# Changing a helical minibinder against Fc receptor-like protein 1

The target is an Ig-like C2-type domain of human Fc receptor-like protein 1. The site is a strand face carrying Tyr40, Tyr74 and Val76, bordered by the Ala43–Gly45 loop, the stretch from Gly80 to Leu88, and the domain's first few residues.

Target sequence: PVADVSLETQPPGGQVMEGDRLVLICSVAMGTGDITFLWYKGAVGLNLQSKTQRSLTAEYEIPSVRESDAEQYYCVAENGYGPSPSGLVSIT

Starting minibinder: SNSRPVTDEELEEEIGLLRWLSEWALKAARAGPYSPEARRRRERDLAFNRQQLRNIVREARKSKDPKKRREMLAALREIRRDLDEVERLLRAN

Predicted complex (target, then binder):
């Protein structure tokens, strides 16, 4: 099973200005095989994208941040042995 | 800031996601004994699942379709019972 799922941002800390590039980086500390990463926007969670790959980390890019992107985000990672969510990360 | 209302269809998708997360959390809690690291992960996942439950219940109560609202809240009560069981199991282990 995947372990220690986290969501990080570039730039770090999630403080961006409108128009900036923002990258949401979903990582796991441990997991085998193909890992599916799913990104969600908002407290209840609107799915933004999913990617399946043989790596412990995946990125979702917002090329130009808008005011509506100032929200909470999280990701879920899973590899067939049970999903696990990250914590919530706020973008300001 | 809530830029647009959440639709019943979106809420139903989010209930499905929370059910998926909660079912696996319950399976993991039942599979003890487990390492201190696994316990911390399970506690963190429980906290996340409870926060999502609160958020989704708040939005489901706003639904203007009484039948869908009732069905969603019933599903959310089932999920709450599962999360309560996860908590009980984690405290016992």
């Amino acid at each position: 099973p995947v372990a220690d799922v986290s969501l990080e941002t570039q730039p770090p800390g999630g403080q961006v200005m409108e128009g900036d590039r923002l990258v949401l980086i979903c990582s796991v500390a441990m997991g085998t095989g193909d890992i599916t990463f799913l990104w969600y926007k908002g407290a209840v969670g609107l799915n933004l994208q999913s990617k399946t790959q043989r790596s412990l980390t995946a990125e979702y890019e917002i090329p130009s941040v808008r005011e509506s992107d100032a929200e909470q985000y999280y990701c879920v990672a899973e590899n067939g042995y049970g999903p696990s969510p990250s914590g919530l990360v706020s973008i300001t | 800031s809530n830029s647009r209302p959440v639709t019943d269809e979106e809420l139903e998708e989010e209930i499905g996601l929370l059910r998926w997360l909660s079912e696996w959390a319950l399976k993991a809690a039942r599979a003890g004994p487990y390492s201190p690291e696994a316990r911390r992960r399970r506690e963190r996942d429980l906290a996340f699942n409870r926060q999502q439950l609160r958020n989704i219940v708040r939005e489901a109560r706003k639904s203007k379709d009484p039948k869908k609202r009732r069905e969603m809240l019933a599903a959310l009560r089932e999920i709450r019972r599962d999360l309560d069981e996860v908590e009980r199991l984690l405290r016992a282990n």

Every structure and binding outcome here is a computational prediction, not a measurement. Each design is compared with the parent, the best design so far. Changed residues are always the binder's, and the residues they contact are the target's.

## Arg40Glu + Arg44Glu

On helix 2, Arg44 hydrogen-bonds to the backbone of target Pro85, while Arg40 has no lasting contact. The prediction is a probable impairment, and the parent stays. Neither glutamate engages the target. A carboxylate cannot donate a hydrogen bond to a backbone carbonyl, which may explain the loss.

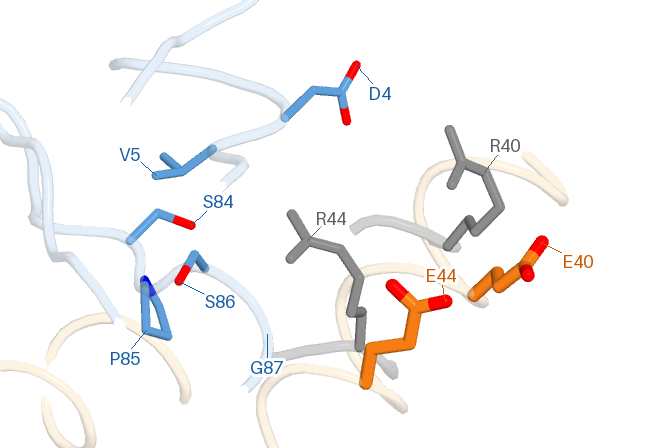
Arg40Glu + Arg44Glu near target Asp4, Val5 and Pro85, with old side chains gray, new ones orange and target residues blue. Here and below, any dashes link polar atoms that lie close in one sampled model; only those that persist from model to model count as bonds in the text.

## Gln52Leu + Asn55Leu

Both original helix 2 amides hydrogen-bond to the backbone of target Ala43. Predicted binding is judged better, and this design becomes the parent. Leu55 packs against Ala43, while Leu52 only grazes Ala43 and Tyr74. Binder Glu14 gains a hydrogen bond to Tyr74, and binder Trp20 reaches Val76, so the benefit may come from how the whole binder settles.

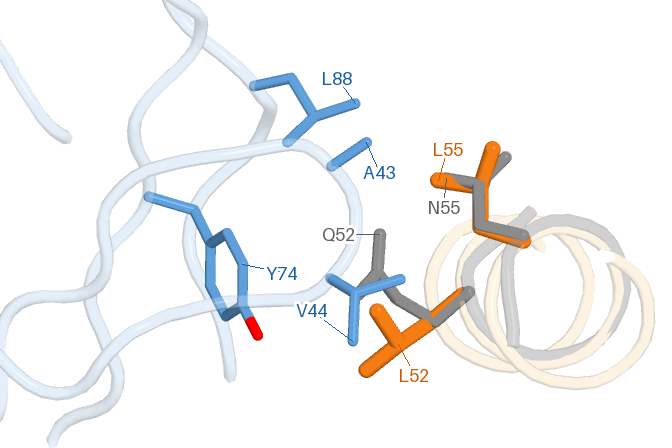
Gln52Leu + Asn55Leu beside target Ala43, Val44 and Tyr74.

## Arg44Gln + Phe48Leu + Leu55Gln

Arg44 now bonds to the backbones of target Val5 and Pro85, Phe48 lies against Tyr74, Pro85 and Leu88, and Leu55 rests on Ala43. The modelled interaction loses a great deal of strength. Gln55 adds a hydrogen bond to Gln72, but Gln44 comes away and Leu48 loses Tyr74. The smaller side chains at 44 and 48 probably fall short of their partners.

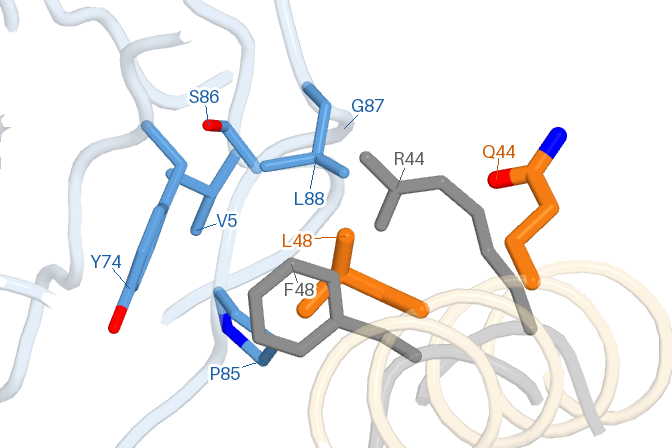
Arg44Gln and Phe48Leu with target Val5, Tyr74, Pro85 and Leu88.

## Arg44Asn + Leu52Glu

The parent's Arg44 holds the target backbone at Val5 and Pro85, and Leu52 skims Ala43 and Tyr74. Introducing this pair sharply lowers predicted affinity. Asn44 finds no stable partner, and Glu52 brings a charge near Val44, Tyr74 and Leu88, where little could compensate for lost hydration. Either could be responsible.

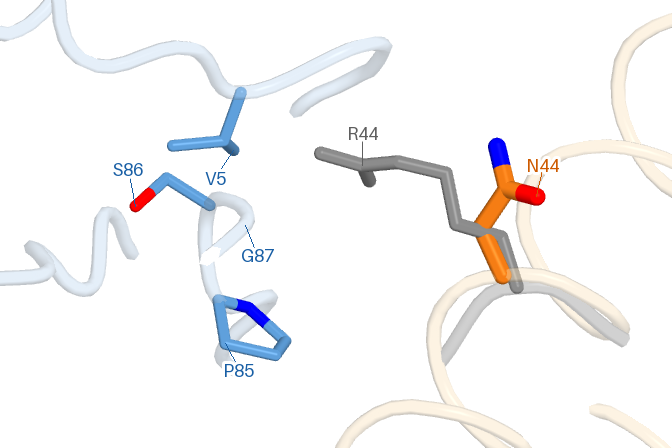
Arg44Asn opposite target Val5 and Pro85.

## Ile56Val + Glu59Ala

Further along helix 2, Ile56 has no persistent contact in this parent, and Glu59 leans on target Val44. Computed binding is roughly preserved, and the parent is kept. Both smaller residues just brush Val44, while binder Phe48 and Leu52 pack more extensively, perhaps making up the difference.

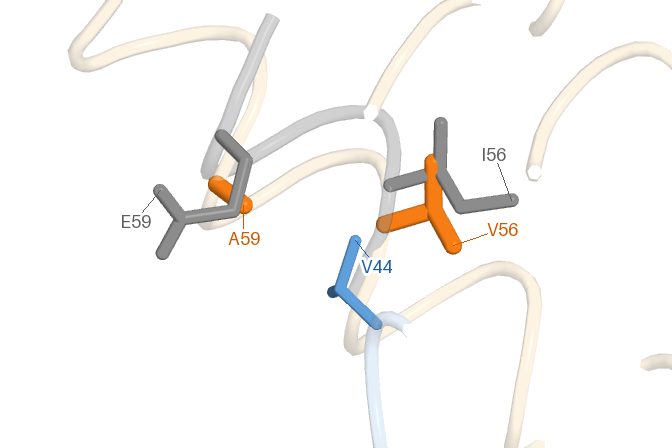
Ile56Val + Glu59Ala around target Val44.

## Arg41Glu + Leu52Asp

Arg41 of helix 2 packs on target Ala3, and Leu52 sits lightly against Ala43 and Tyr74. The predicted outcome is a large loss. Glu41 keeps Ala3 and bonds to the backbone of Asp4, but approaches that residue's negative charge. Asp52 hardly reaches Ala43, and the binder's packing on Val76 is lost. Repulsion and a poorly accommodated carboxylate are both plausible causes.

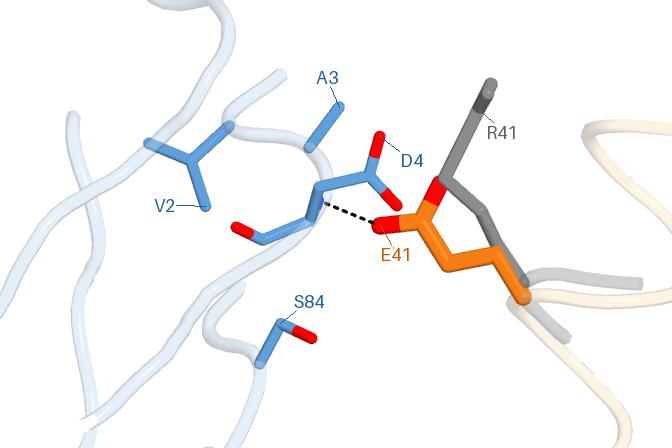
Arg41Glu next to target Ala3 and Asp4.

## Glu14Arg + Leu52Ala

On helix 1, Glu14 packs on target Val44 and hydrogen-bonds to Tyr74, which Leu52 also grazes. The models suggest a probable impairment. Arg14 stretches along Val44, Gly45 and Leu46 and bonds to the Gly45 backbone, but Ala52 loses contact, and binder Arg44 releases Val5. The extra loop contacts apparently cannot offset these losses.

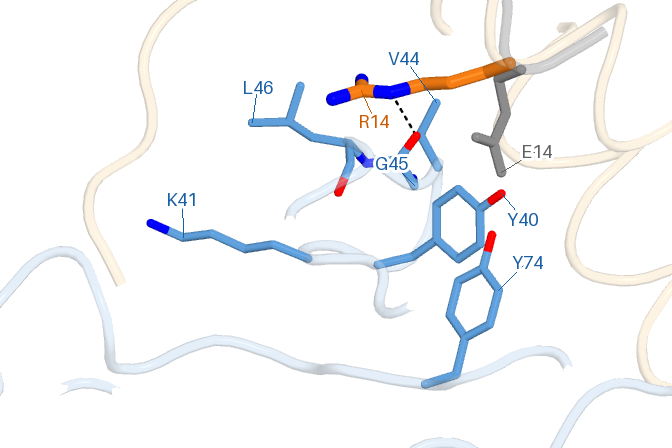
Glu14Arg with target Val44, Gly45, Leu46 and Tyr74.

## Leu17Phe + Leu21Phe + Phe48Val

Helix 1 places Leu17 on target Tyr40 and Tyr74, and Leu21 on Val76 and Pro83, while Phe48 covers Tyr74, Pro85 and Leu88. Predicted binding is judged far worse. No reliable bound arrangement emerges, so new contacts cannot be read. Enlarging both leucines while shrinking the phenylalanine may spoil the central fit.

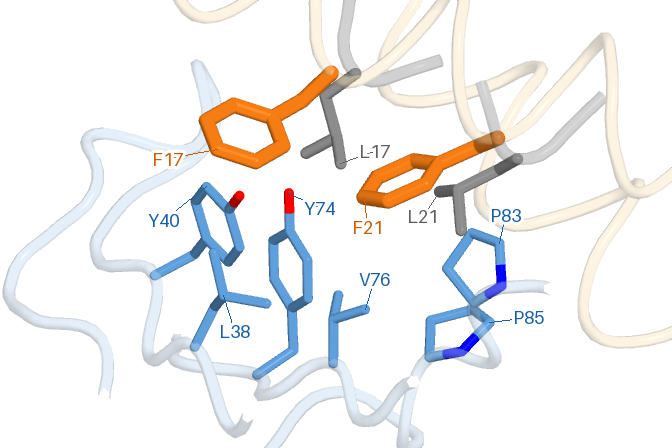
Leu17Phe and Leu21Phe with target Tyr40, Tyr74, Val76 and Pro83.

## Trp20Tyr + Leu21Ile + Phe48Leu

Trp20 of helix 1 spans target Val76, Glu78 and Pro83. Leu21 shares Val76 and Pro83, and Phe48 meets Tyr74, Pro85 and Leu88. The computed interaction weakens greatly. Tyr20 gains a hydrogen bond to Glu78, but neither it nor Ile21 reaches Val76, and Leu48 gives up Tyr74 and Leu88. Polar bonding seems a poor substitute for that nonpolar coverage.

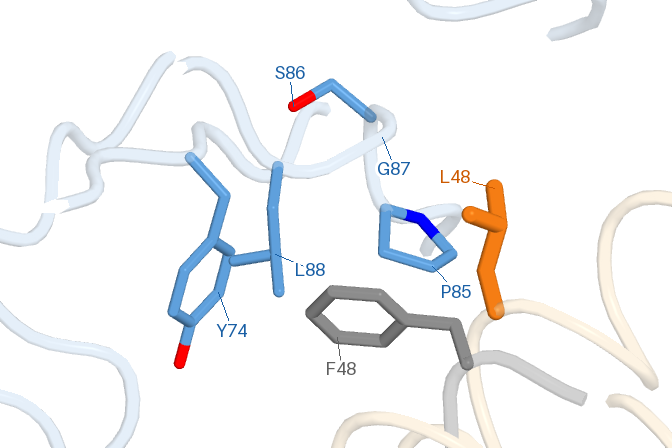
Phe48Leu among target Tyr74, Pro85, Gly87 and Leu88.

## Ser1Lys + Gln51Glu + Leu55Ile

Terminal Ser1 brushes target Glu71, Gln51 of helix 2 brushes Leu88, and Leu55 packs on Ala43. These changes lower the expected affinity. Lys1 finds no regular partner, while Glu51 and Ile55 keep their predecessors' contacts. The contacts offer no clear explanation.

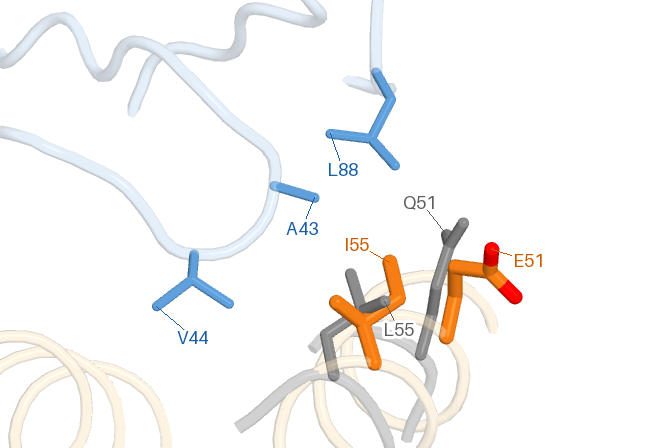
Gln51Glu and Leu55Ile near target Ala43 and Leu88.

## Glu14Ser + Leu17Tyr

Glu14 touches target Val44 and bonds to Tyr74, while Leu17 lies against Tyr40 and Tyr74. Modelled binding is diminished. Ser14 bonds to the Val44 backbone, and Tyr17 packs on Tyr40 and Asn47. Neither retains Tyr74, and the ring at 17 may fit between the target's tyrosines less well than leucine.

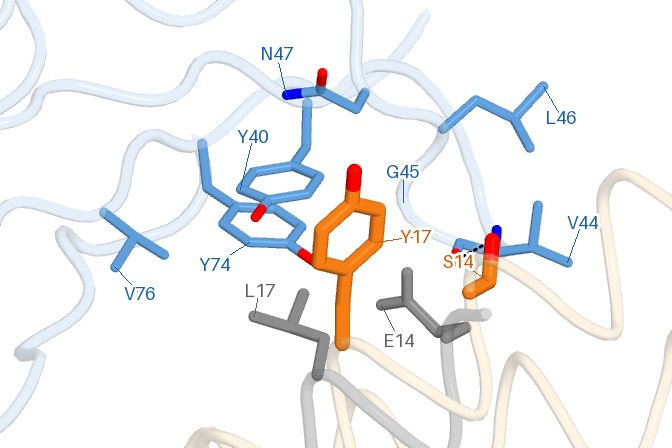
Glu14Ser + Leu17Tyr with target Tyr40, Val44, Asn47 and Tyr74.

## Arg42His + Asp45Asn + Leu55Asn

On helix 2, Arg42 has no steady partner, Asp45 bonds to target Ser84 and packs on Pro85, and Leu55 rests on Ala43. The predicted outcome is an improvement, and all three changes pass to the new parent.

His42 stays clear, and Asn45 keeps Pro85. The restored Asn55 bonds to the Ala43 backbone and packs on Ala43 and Val44. Binder Leu52 now reaches Val44 too, and binder Arg44 trades its Val5 bond for a salt bridge with Asp4. Leucine at 55 was therefore probably dispensable in the earlier gain, though no change is isolated here.

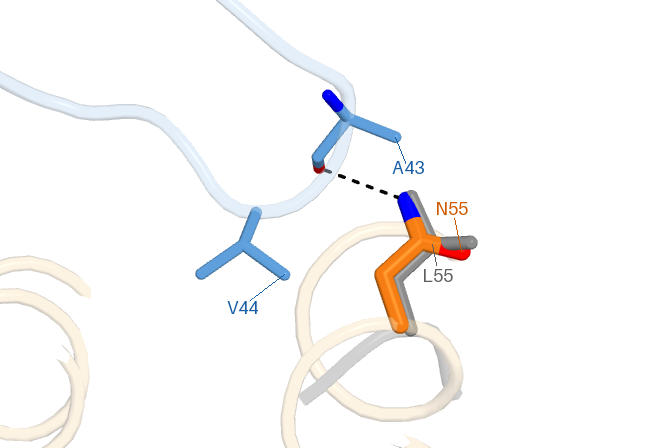
Leu55Asn against target Ala43 and Val44.

## Glu14Asp + Leu17His

Glu14 now packs on target Val44 and Gly45, and Leu17 on Tyr40 and Tyr74. The prediction is a probable, and severe, impairment. Asp14 keeps only Val44, while His17 hydrogen-bonds to both tyrosines. Those bonds may not repay the cost of burying a polar ring in place of leucine.

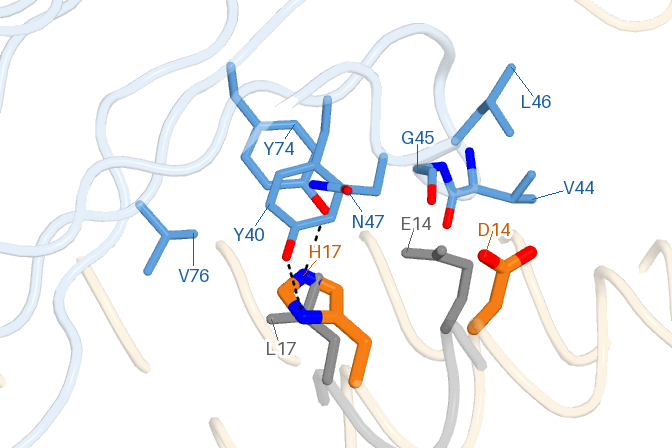
Glu14Asp + Leu17His with target Tyr40, Val44 and Tyr74.

## Glu10Lys + Leu11Ile + Leu21Phe

Along helix 1, Glu10 packs on target Leu46, Leu11 skims Val44, and Leu21 sits on Pro83. Computed binding is judged much worse. Lys10 keeps Leu46, Ile11 loses contact, and Phe21 covers Val76 and Pro83. Binder Leu17 loses Tyr74 and binder Leu52 loses Val44, so the larger ring may be displacing its neighbours.

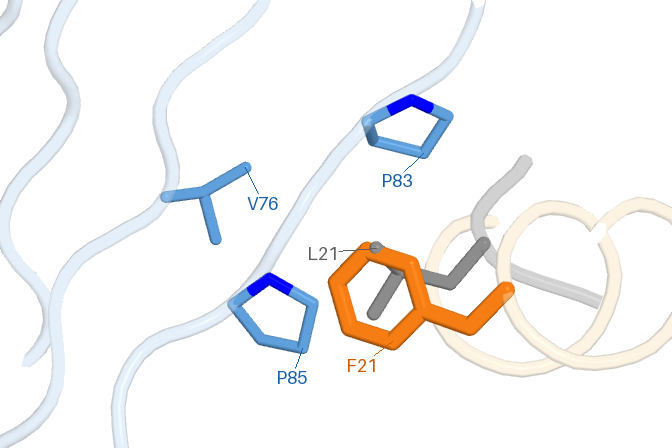
Leu21Phe over target Val76 and Pro83.

## Glu10Ser + Glu59Asn

Glu10 rests on target Leu46 and Glu59 on Val44. The predicted interaction loses much of its strength. Ser10 only grazes Val44, and Asn59 only grazes Ala43. Binder Leu52 loses Val44, Asn55 its Ala43 bond, and Arg44 its salt bridge. Since alanine at 59 was tolerated in an earlier parent, shortening that side chain alone is an unlikely explanation.

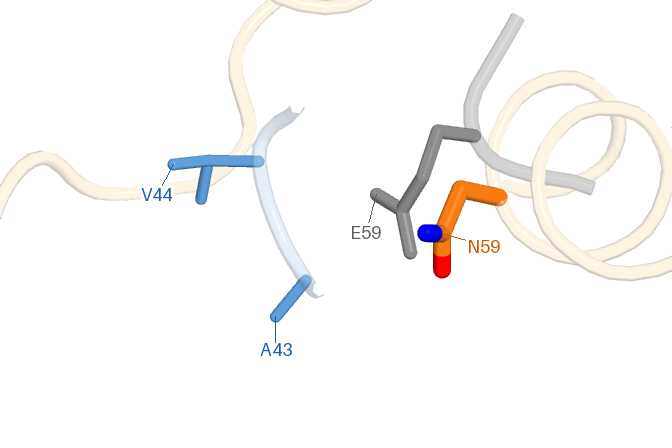
Glu59Asn beside target Ala43 and Val44.

## Phe48Arg + Leu52Ile

Phe48 packs on target Tyr74, Pro85 and Leu88, and Leu52 on Val44. Introducing the pair lowers modelled affinity. Arg48 bonds to the Val5 and Pro85 backbones and lies along Pro85–Gly87, while Ile52 switches to Tyr74. Like leucine before it, arginine at 48 leaves Tyr74, suggesting that the aromatic ring suits this spot better.

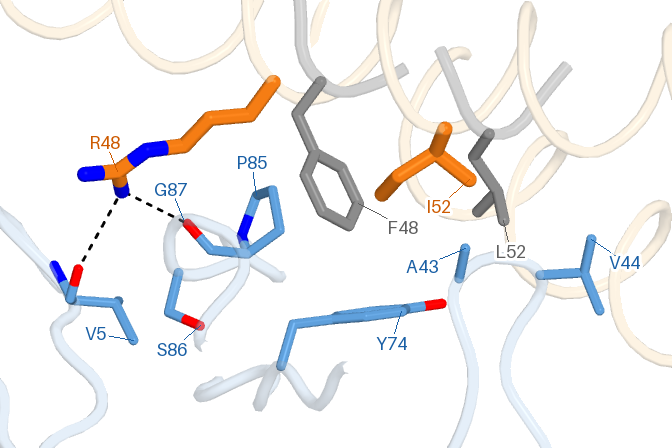
Phe48Arg + Leu52Ile with target Val5, Val44, Tyr74 and Pro85.

## Leu11Phe + Glu14Ala

Leu11 makes glancing contact with target Val44, and Glu14 packs on Val44 and Gly45. Predicted binding is enhanced, and this becomes the parent. Phe11 has no consistent contact, while Ala14 keeps Val44. Binder Trp20 regains Val76, and binder Arg44 returns from Asp4 to the Val5 backbone. A small nonpolar residue may suit Val44 better than the charged or polar ones tried at 14, although Phe11 could contribute indirectly.

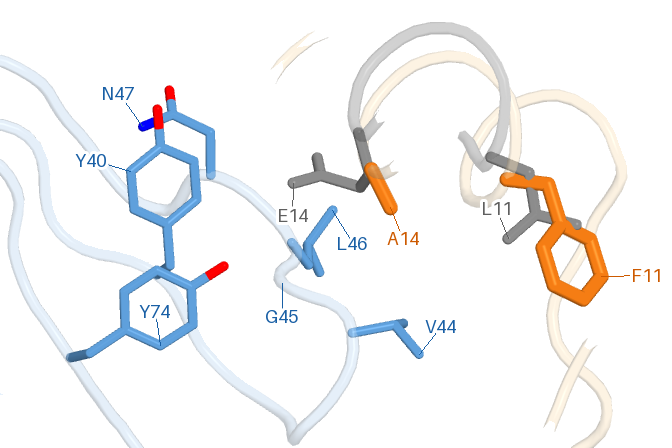
Leu11Phe + Glu14Ala near target Val44, Gly45 and Tyr74.

## Glu13Val + Gln51Asp

Glu13 of helix 1 just reaches target Leu46, and Gln51 just reaches Leu88. The computed outcome is a loss. Val13 brushes Gly45 and Asn47, and Asp51 stays by Leu88. Binder Arg44 swings back to Asp4, and packing on Ala3 and Pro85 is lost. Both replacements favor helices less, which might unsettle the interface.

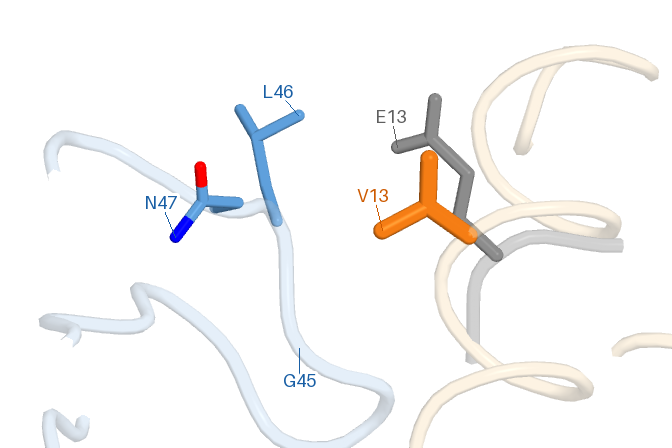
Glu13Val alongside target Gly45, Leu46 and Asn47.

## Leu21Ala + Arg44His + Glu59Phe

Leu21 packs on target Val76 and Pro83, Arg44 bonds to the Val5 backbone, and Glu59 lies on Val44. The models indicate a probable impairment, so the parent stays. His44 bonds to the Pro85 backbone and Phe59 keeps Val44, but Ala21 scarcely reaches Pro83, and binder Trp20 loses Val76. Thinner central packing is a plausible cause.

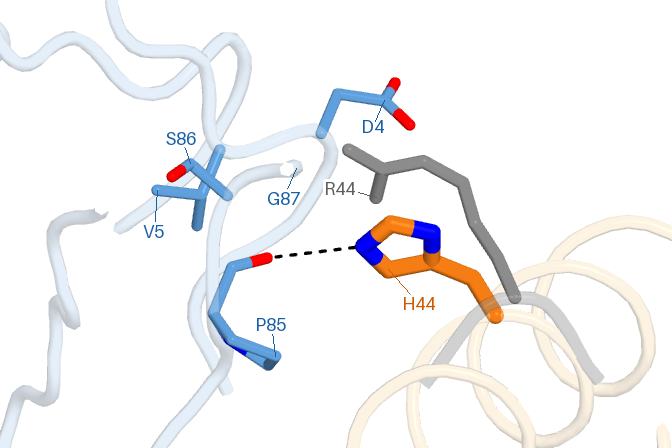
Arg44His near target Val5 and Pro85.

## What the target wants

The best design carries Leu11Phe + Glu14Ala + Arg42His + Asp45Asn + Gln52Leu, with Asn55 restored. It is predicted to bind far better than the start, with a confidently modelled interface.

Final sequence: SNSRPVTDEEFEEAIGLLRWLSEWALKAARAGPYSPEARRRHERNLAFNRQLLRNIVREARKSKDPKKRREMLAALREIRRDLDEVERLLRAN

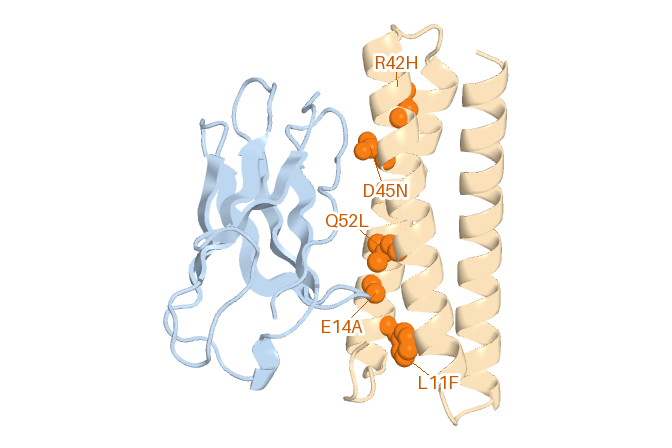
The whole final complex, with the target pale blue, the binder pale orange and side chains that differ from the start as orange spheres.

The predictions favor a closely fitted nonpolar centre. Binder Leu17 sits on target Tyr40 and Tyr74, Leu21 on Val76 and Pro83, and Phe48 on Tyr74, Pro85, Ser86 and Leu88. Binder Trp20 covers Leu38, Val76, Glu78 and Pro83, while Trp24, never varied, lies along Tyr81–Pro83. Every design that replaces 17, 20, 21 or 48 fares worse, although always with other changes present.

Around target Val44, the predictions favor a small nonpolar residue at binder position 14 and leucine at 52. At the rim they favor hydrogen-bond donors: binder Arg44 reaching the Val5 backbone, Asn45 meeting Ser84, and Asn55 meeting the Ala43 backbone.

They argue against acids at binder positions 41, 51 and 52, shorter side chains at 44, and rings in place of the central leucines. In these models, extra hydrogen bonds do not rescue designs that give up central packing.